# Shaping a nanobody against a C-type lectin domain

The target was a C-type lectin domain-containing protein from Percomorphaceae.

Target sequence: DFSFHCFTVKRTGLTWNEAQHNCRHLEHGSHLADLKTLEDQVFVSSHLLNHNNLLLLWTGLNDQKEEGQPRWSDGSSYNLTNTLMTLLPANQTDCFALQRNVTGPGYFLTPFFCSIPLPFICQYQSK

Starting nanobody, numbered sequentially along its chain: EVQLQASGGGLVQAGGSLRLSCAASGRTLLDYAVAWFRQAPGKEREFVTAIIVILNVPSYTDSVKGRFTISRDNAKNTVYLEMNSLKPEDTAVYYCATAEWRPGEIPLDEDEYDYWGQGTQVTVSS

A model of the two together, with the target as the first chain:
Amino acid sequence: DFSFHCFTVKRTGLTWNEAQHNCRHLEHGSHLADLKTLEDQVFVSSHLLNHNNLLLLWTGLNDQKEEGQPRWSDGSSYNLTNTLMTLLPANQTDCFALQRNVTGPGYFLTPFFCSIPLPFICQYQSK
Amino acid sequence: EVQLQASGGGLVQAGGSLRLSCAASGRTLLDYAVAWFRQAPGKEREFVTAIIVILNVPSYTDSVKGRFTISRDNAKNTVYLEMNSLKPEDTAVYYCATAEWRPGEIPLDEDEYDYWGQGTQVTVSS
């Protein structure tokens, strides 16, 4: 595990719901990371690139409440002007992970089954 | 226990392409990360690419990104390495290997891989 700024990466594989519970018990106001801006996504990705074997991490983005309408942990909507998301077909792929880009640097958001255990990234509430 | 058969090597001119196969028997590759390593003459064996089979999530070393593609065929219990835009420095014996997969991560060290196929020679002429 490692931390940078207001983020902590947990390398233990947990399902999305387990990961969210783990994050929320780390500190008051903590949760799976809500990377709402391109700036936040680029910042986080730059710190993850040093970990070549870290391919997938859960984020707070999910559409479990309303299929096709992704929302962050705090209920806010995904901003469609962010284009770092791949389109995937399967129903039940309602949780989003950062996936390491295979053809270049960086990470992008990709949906997976929420029951898949993955590493995850928690966000502390900024002070 | 899984047994691996690597094939598809050969001689090719620079700029050419080859497709390597890693066919498995004994157990399904869905339980594994499958990697290709290569060893050039006089060099240490190095990681090239791997795939988390059940998730279909690949990883590549920097020198092959954009030129090599790893893929799976679950019905044939086989992983493929499609190598395009080959260069003389790609000349090596290529090995496929398996490790039990871990959530969201690929082992990069050869010591973490338990089962190995025999190598297949790839030679790229200028």
């Amino acid at each position: 595990d490692f931390s940078f700024h207001c983020f902590t990466v947990k390398r233990t594989g947990l399902t999305w719901n387990e990961a969210q519970h783990n994050c929320r018990h780390l500190e008051h106001g903590s949760h799976l990371a809500d990377l709402k801006t391109l700036e936040d996504q680029v910042f986080v990705s730059s710190h993850l690139l040093n970990h070549n074997n870290l391919l997938l991490l859960w984020t707070g983005l999910n559409d479990q409440k309303e299929e096709g309408q992704p929302r962050w942990s705090d209920g806010s909507s995904y901003n469609l002007t962010n284009t770092l998301m791949t389109l995937l077909p399967a129903n039940q792929t309602d949780c989003f992970a950062l996936q390491r880009n295979v053809t270049g640097p960086g990470y992008f958001l990709t949906p997976f089954f929420c029951s898949i255990p993955l590493p995850f990234i928690c966000q502390y509430q900024s002070k | 226990e899984v047994q691996l058969q690597a094939s598809g090597g050969g001689l090719v001119q620079a700029g050419g392409s080859l497709r390597l196969s890693c066919a498995a028997s004994g157990r399904t590759l869905l339980d594994y990360a499958v990697a290709w390593f290569r060893q050039a003459p006089g060099k240490e064996r190095e990681f090239v690419t791997a795939i988390i089979v059940i998730l279909n999530v690949p990883s590549y070393t920097d020198s092959v990104k954009g030129r090599f593609t790893i893929s799976r065929d679950n019905a044939k219990n086989t992983v493929y390495l499609e190598m395009n835009s080959l260069k003389p420095e790609d000349t090596a014996v290529y090995y496929c290997a398996t490790a039990e997969w871990r959530p969201g991560e690929i082992p990069l060290d050869e010591d973490e891989y338990d089962y190995w196929g025999q190598g297949t020679q790839v030679t790229v002429s200028s």

All structures and binding effects described here were computed rather than measured.

## The binder's CDR2 and CDR3 loops

The predicted affinity of the P58E/P103K variant, set against the starting design, came out far behind. Binder P58 in CDR2 had rested against target V102, while P103 in CDR3 had fitted against target G13, P117 and L118. With both prolines replaced by flexible, charged residues, the nanobody could not be placed reliably on the target. Charge may have suited these nonpolar surfaces poorly, but the two effects could not be separated.

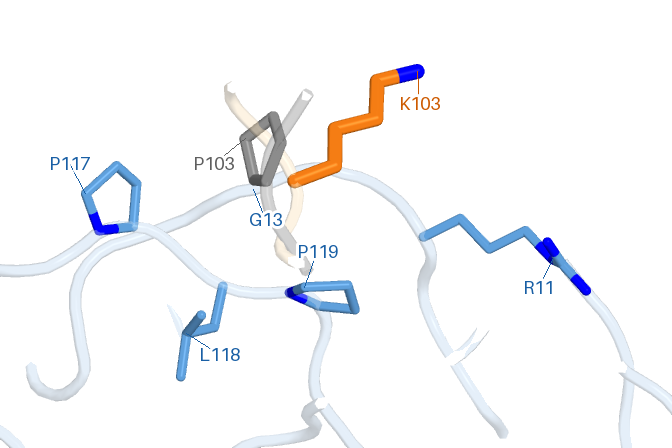
Binder P103K near target R11, G13, P117 and L118, with the old side chain in gray, the new one in orange and target residues in blue. Each close-up shows one of several predicted models, with close polar atoms joined by dashes; the text follows the consensus of the predictions, so the two can differ.

The L55A/E105D variant was evaluated next, and it was predicted to bind much more loosely than the starting design. Binder L55 had touched target I116, and binder E105 had formed a salt bridge with target R11 while lying against N53 and L54. No dependable complex emerged. Both mutations shortened a side chain, so either might have left a partner out of reach, even though aspartate kept the negative charge.

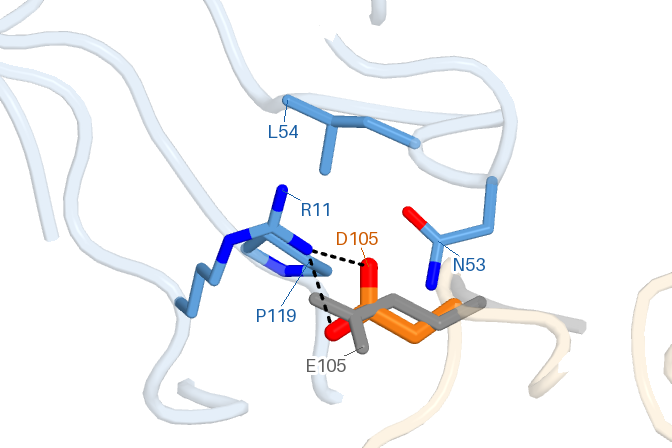
Binder E105D with target R11, N53, L54 and P119.

Variant L55I/P58H, assessed against the target, showed a large loss in computed affinity. The mutations placed a branched isomer of leucine at the position facing target I116, and a polar aromatic ring at the one facing target V102. The binding arrangement was too uncertain to show what became of either contact, and neither mutation could be blamed alone.

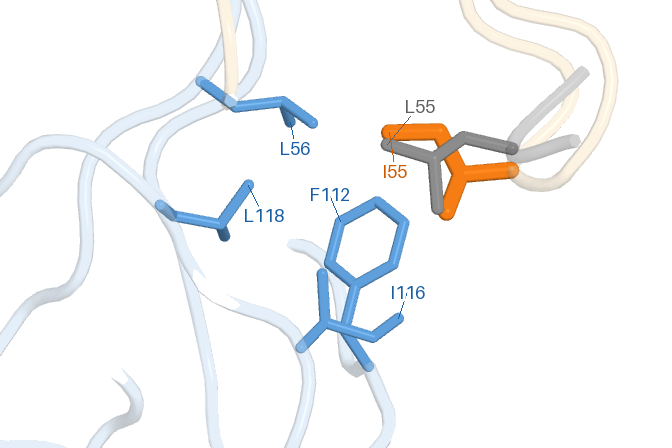
Binder L55I with target L56, F112, I116 and L118.

For V57A with I106T, the predicted consequence was that binding worsened sharply. Binder V57 and I106 had both leaned on target L55, and the backbone of I106 had hydrogen-bonded to that of target N53. The variant had no trustworthy bound structure. Smaller or more polar side chains plausibly gave the target leucine less hydrophobic cover. The starting design remained the best design so far.

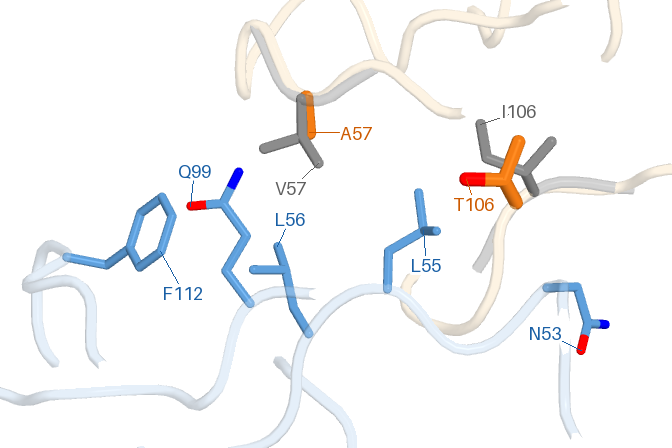
Binder V57A and I106T, laid onto the earlier design's pose, with target N53, L55, L56, Q99 and F112.

## Around target I116 and V102

The verdict on I54L/L55M/W101Y was improved predicted binding. Where binder L55 had met only target I116, the longer, flexible methionine reached a hydrophobic cluster of target L56, F112, I116 and L118. Binder W101 had only grazed target P117, whereas Y101 hydrogen-bonded to its backbone. Binder position 54 made no lasting contact before or after.

Elsewhere, binder V57 gained contacts with target L56 and Q99, and binder E105 gained a hydrogen bond to target N53. Both nonpolar and polar additions may have helped, though no single mutation could be credited. All three were carried forward.

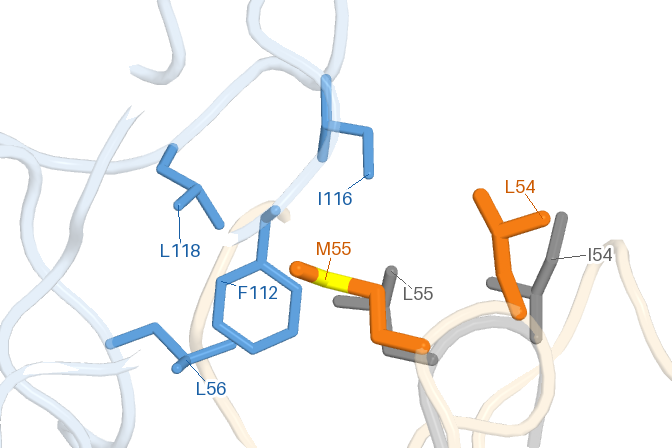
Binder L55M and I54L with target L56, F112, I116 and L118.

All told, the P58A/S59A variant was predicted to bind far more weakly than the best design so far. Binder A59 kept the contact that serine had made with target L55. Binder A58, however, only brushed target L55 and V102, where proline had sat firmly against V102. This pointed toward the loss of the proline ring, which also restrains the backbone, although the paired mutations left that unproven.

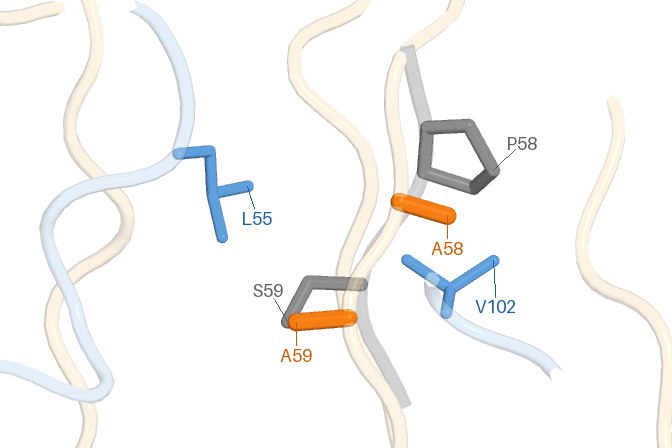
Binder P58A and S59A with target L55 and V102.

The modelled affinity of the M55I/S59G variant, set against the best design so far, came out ahead. Binder I55 retained only target I116 from the cluster that methionine had reached, and G59 scarcely met target L55, which serine had contacted. Binder V57 also lost target Q99, and binder P103 lost target L118.

The gains lay in the framework, where binder K65 hydrogen-bonded to the backbone of target N101 and settled against V102, despite approaching the similarly charged R100. Glycine's backbone freedom may have allowed this adjustment, but neither mutation was tested alone. Both were kept.

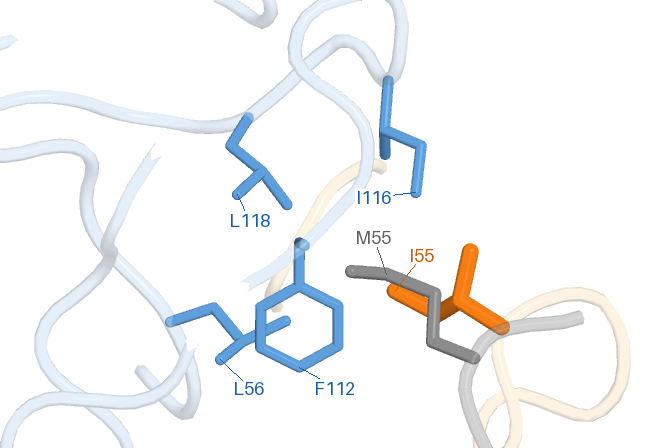
Binder M55I with target L56, F112, I116 and L118.

## The target loops bearing N53, V102 and P117

L108K was evaluated on this new background, and the result was a much looser predicted binder. Binder L108 had lain against target N52 and N53. Lysine preserved both contacts and added a hydrogen bond to the backbone of N52, so the contacts did not explain the loss. One possibility was that stripping water from a charged group cost more than the new bond returned.

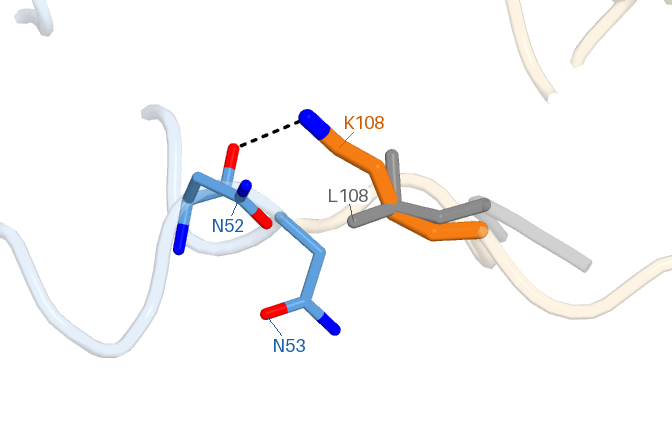
Binder L108K with target N52 and N53.

Variant P58L, judged against the best design so far, showed a steep loss in predicted affinity. Binder P58 had nestled against target V102, but leucine made only glancing contact with target L55 and V102. Binder Y101 regained its hydrogen bond to the backbone of target P117, and binder R102 moved away from the like charge of target R11. However, binder I52 and I106 lost their packing against target L55 and N53, respectively. This single mutation suggested that position 58 needed proline's shape or rigidity as well as its nonpolar character.

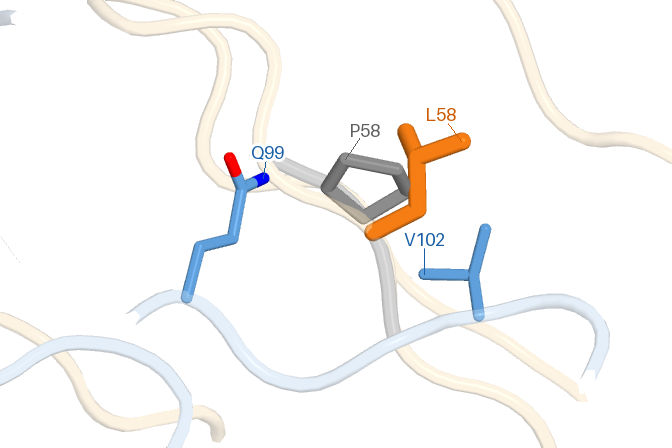
Binder P58L with target Q99 and V102.

When P103K, G104A and E105K were combined, computed binding worsened greatly. Binder P103 had contacted target G13 and P117, and binder G104 had made backbone-to-backbone hydrogen bonds with target L55 and L56. Binder E105 had paired with target R11, touched L54 and hydrogen-bonded to N53. No reliable placement was found for the variant. Reversing the charge opposite an arginine could have caused repulsion, and alanine could have disturbed the backbone pairing, but their shares could not be separated from that of the lost proline.

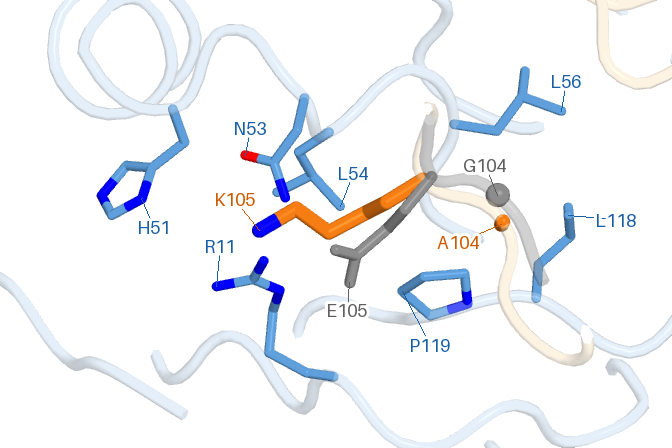
Binder G104A and E105K, laid onto the earlier design's pose, with target R11, N53, L54 and L56.

The bottom line on I55F/P103K was far poorer predicted binding. A bulky aromatic ring replaced the binder isoleucine beside target I116, and lysine again replaced the proline beside target G13 and P117. The complex was too uncertain for new contacts to be read. Because P103K had also appeared in earlier losses, this variant said little about phenylalanine itself.

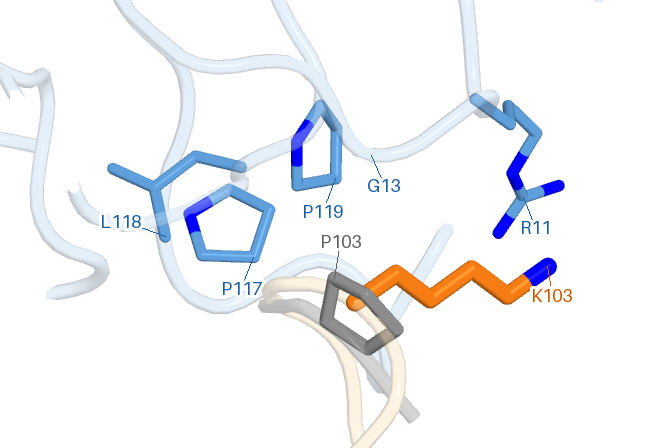
Binder P103K with target R11, G13, P117, L118 and P119.

## Target L55 and the surface at G13 and P117

Overall, the I52L variant was predicted to bind the target more strongly than the best design so far. Binder residue 52 touched target L55 both before and after, and the only other change in contacts was that binder R102 no longer lay close to target R11. Moving the side-chain branch one carbon outward may have improved the fit and indirectly eased that repulsion, although the contacts did not settle the cause. I52L was carried forward.

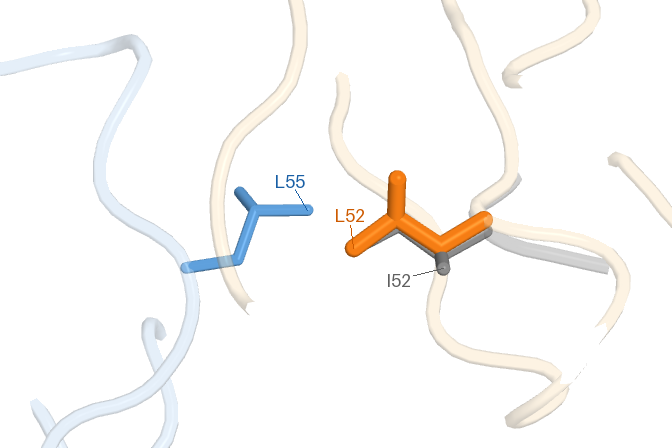
Binder I52L with target L55.

The computed affinity of the P103N variant fell far behind that of the updated design. Binder P103 had met both target G13 and P117, whereas asparagine kept only G13. The neighbouring binder G104 also lost its backbone hydrogen bond with target L56. Proline therefore seemed to supply a nonpolar contact with the target's own proline, and perhaps helped to hold the CDR3 backbone in position.

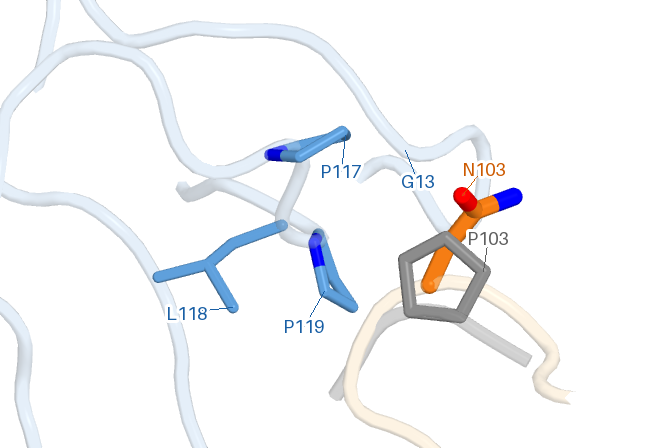
Binder P103N with target G13, P117, L118 and P119.

Next came P103I/L108I, which was modelled as a much looser binder than the best design so far. Binder P103 had faced target G13 and P117, and binder L108 had faced target N52 and N53. Although both positions stayed hydrophobic, no credible bound arrangement was obtained. Shape or backbone preference apparently mattered at one or both sites.

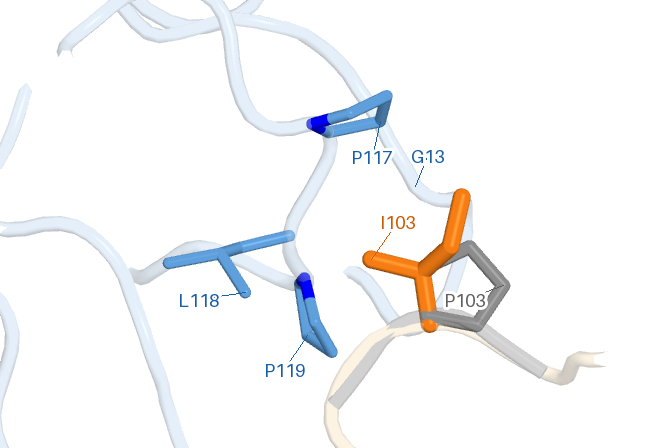
Binder P103I with target G13, P117, L118 and P119.

Variant P103K, now assessed alone, gave a large loss in predicted affinity. Like asparagine, lysine kept the contact with target G13 and lost the one with P117. An added contact between binder E105 and target N53 did not compensate. The shared loss supported a role for the proline-to-proline contact, and suggested that P103K had contributed to the earlier setbacks that included it.

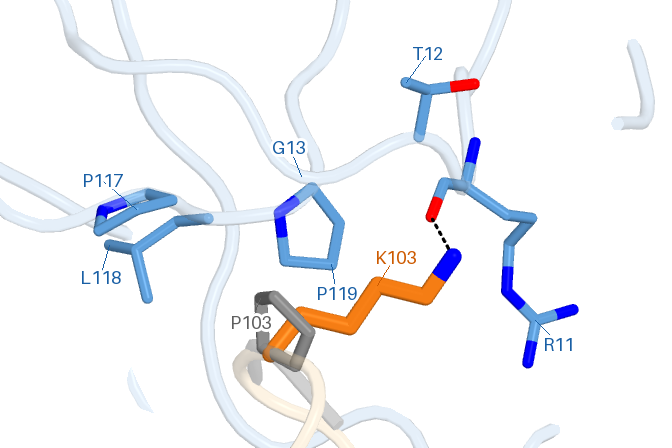
Binder P103K with target R11, T12, G13, P117 and L118.

## The target stretch from N52 to L55

The consequence of L52I with L108F was that predicted binding worsened markedly. Back as isoleucine, binder residue 52 only skimmed target L55, while binder F108 contacted target N52 and N53 as leucine had. Undoing a favorable mutation probably accounted for some of the loss, so the effect of the aromatic ring remained unresolved.

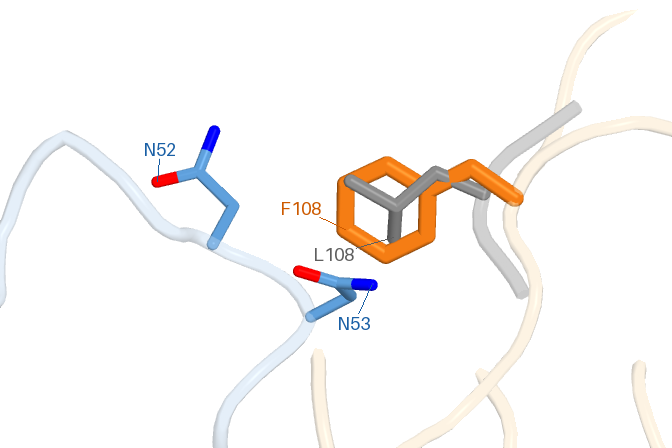
Binder L108F with target N52 and N53.

All told, the G59M variant was expected to bind far more weakly than the best design so far. Methionine made firm contact with target L55, which glycine had hardly reached. Yet binder L52 lost its own contact with that leucine, and binder K65 lost its hydrogen bond to the backbone of target N101 while moving away from R100. The long side chain may have displaced more useful interactions than it supplied.

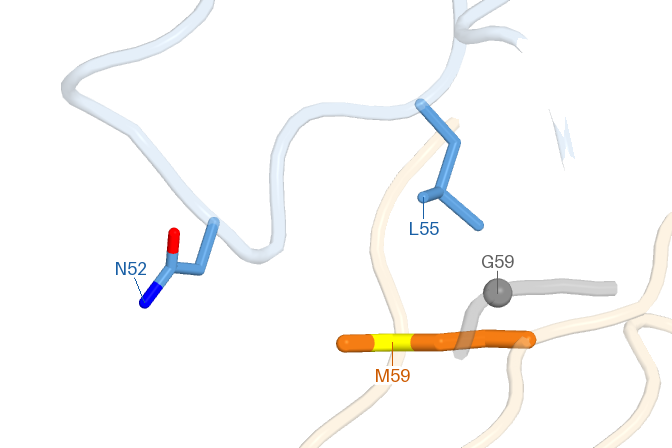
Binder G59M with target N52 and L55.

## The whole interface

The best design overall carried I52L, I54L, L55I, S59G and W101Y, and was predicted to bind far better than the starting nanobody, with a confidently modelled interface.

Final sequence: EVQLQASGGGLVQAGGSLRLSCAASGRTLLDYAVAWFRQAPGKEREFVTAILVLINVPGYTDSVKGRFTISRDNAKNTVYLEMNSLKPEDTAVYYCATAEYRPGEIPLDEDEYDYWGQGTQVTVSS

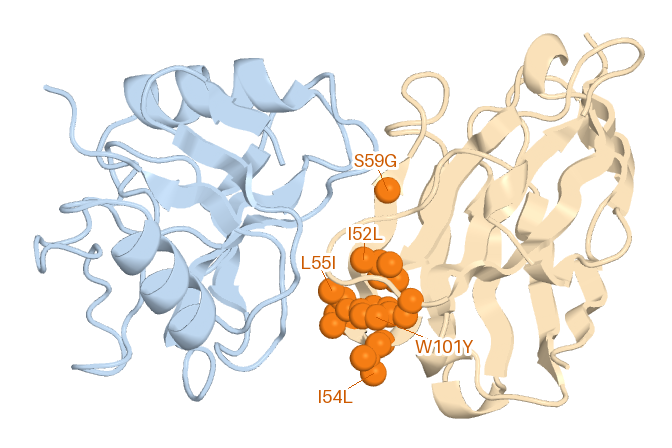
The whole final complex, with the target in pale blue, the binder in pale orange and side chains that differ from the start as orange spheres.

In CDR3, the predictions favored keeping P103 against target G13 and P117, followed by binder G104 pairing with the backbone of target L55 and L56. The best design also kept an acidic E105 opposite target R11, a hydrophobic I106 against target N53 and L55, and L108 beside target N52 and N53. Single mutations supported P103 and L108, whereas binder positions 104 to 106 were altered only in combinations.

In CDR2, the predictions favored aliphatic side chains on the target's hydrophobic surface: binder L52 at target L55, binder I55 at target I116, and binder V57 across target L55, L56 and F112. They also favored proline at binder position 58 and a very small residue at 59. Binder P58, Y60 and K65 gathered around target V102, with K65 hydrogen-bonding to the backbone of target N101 and G104.

The predictions argued against replacing either interface proline, putting lysine at binder position 108 or adding bulk at 59, and less directly against shortening E105 or reversing its charge. On this target they favored compact, well-fitted side chains that preserved backbone hydrogen bonds, even where a longer side chain offered an extra contact.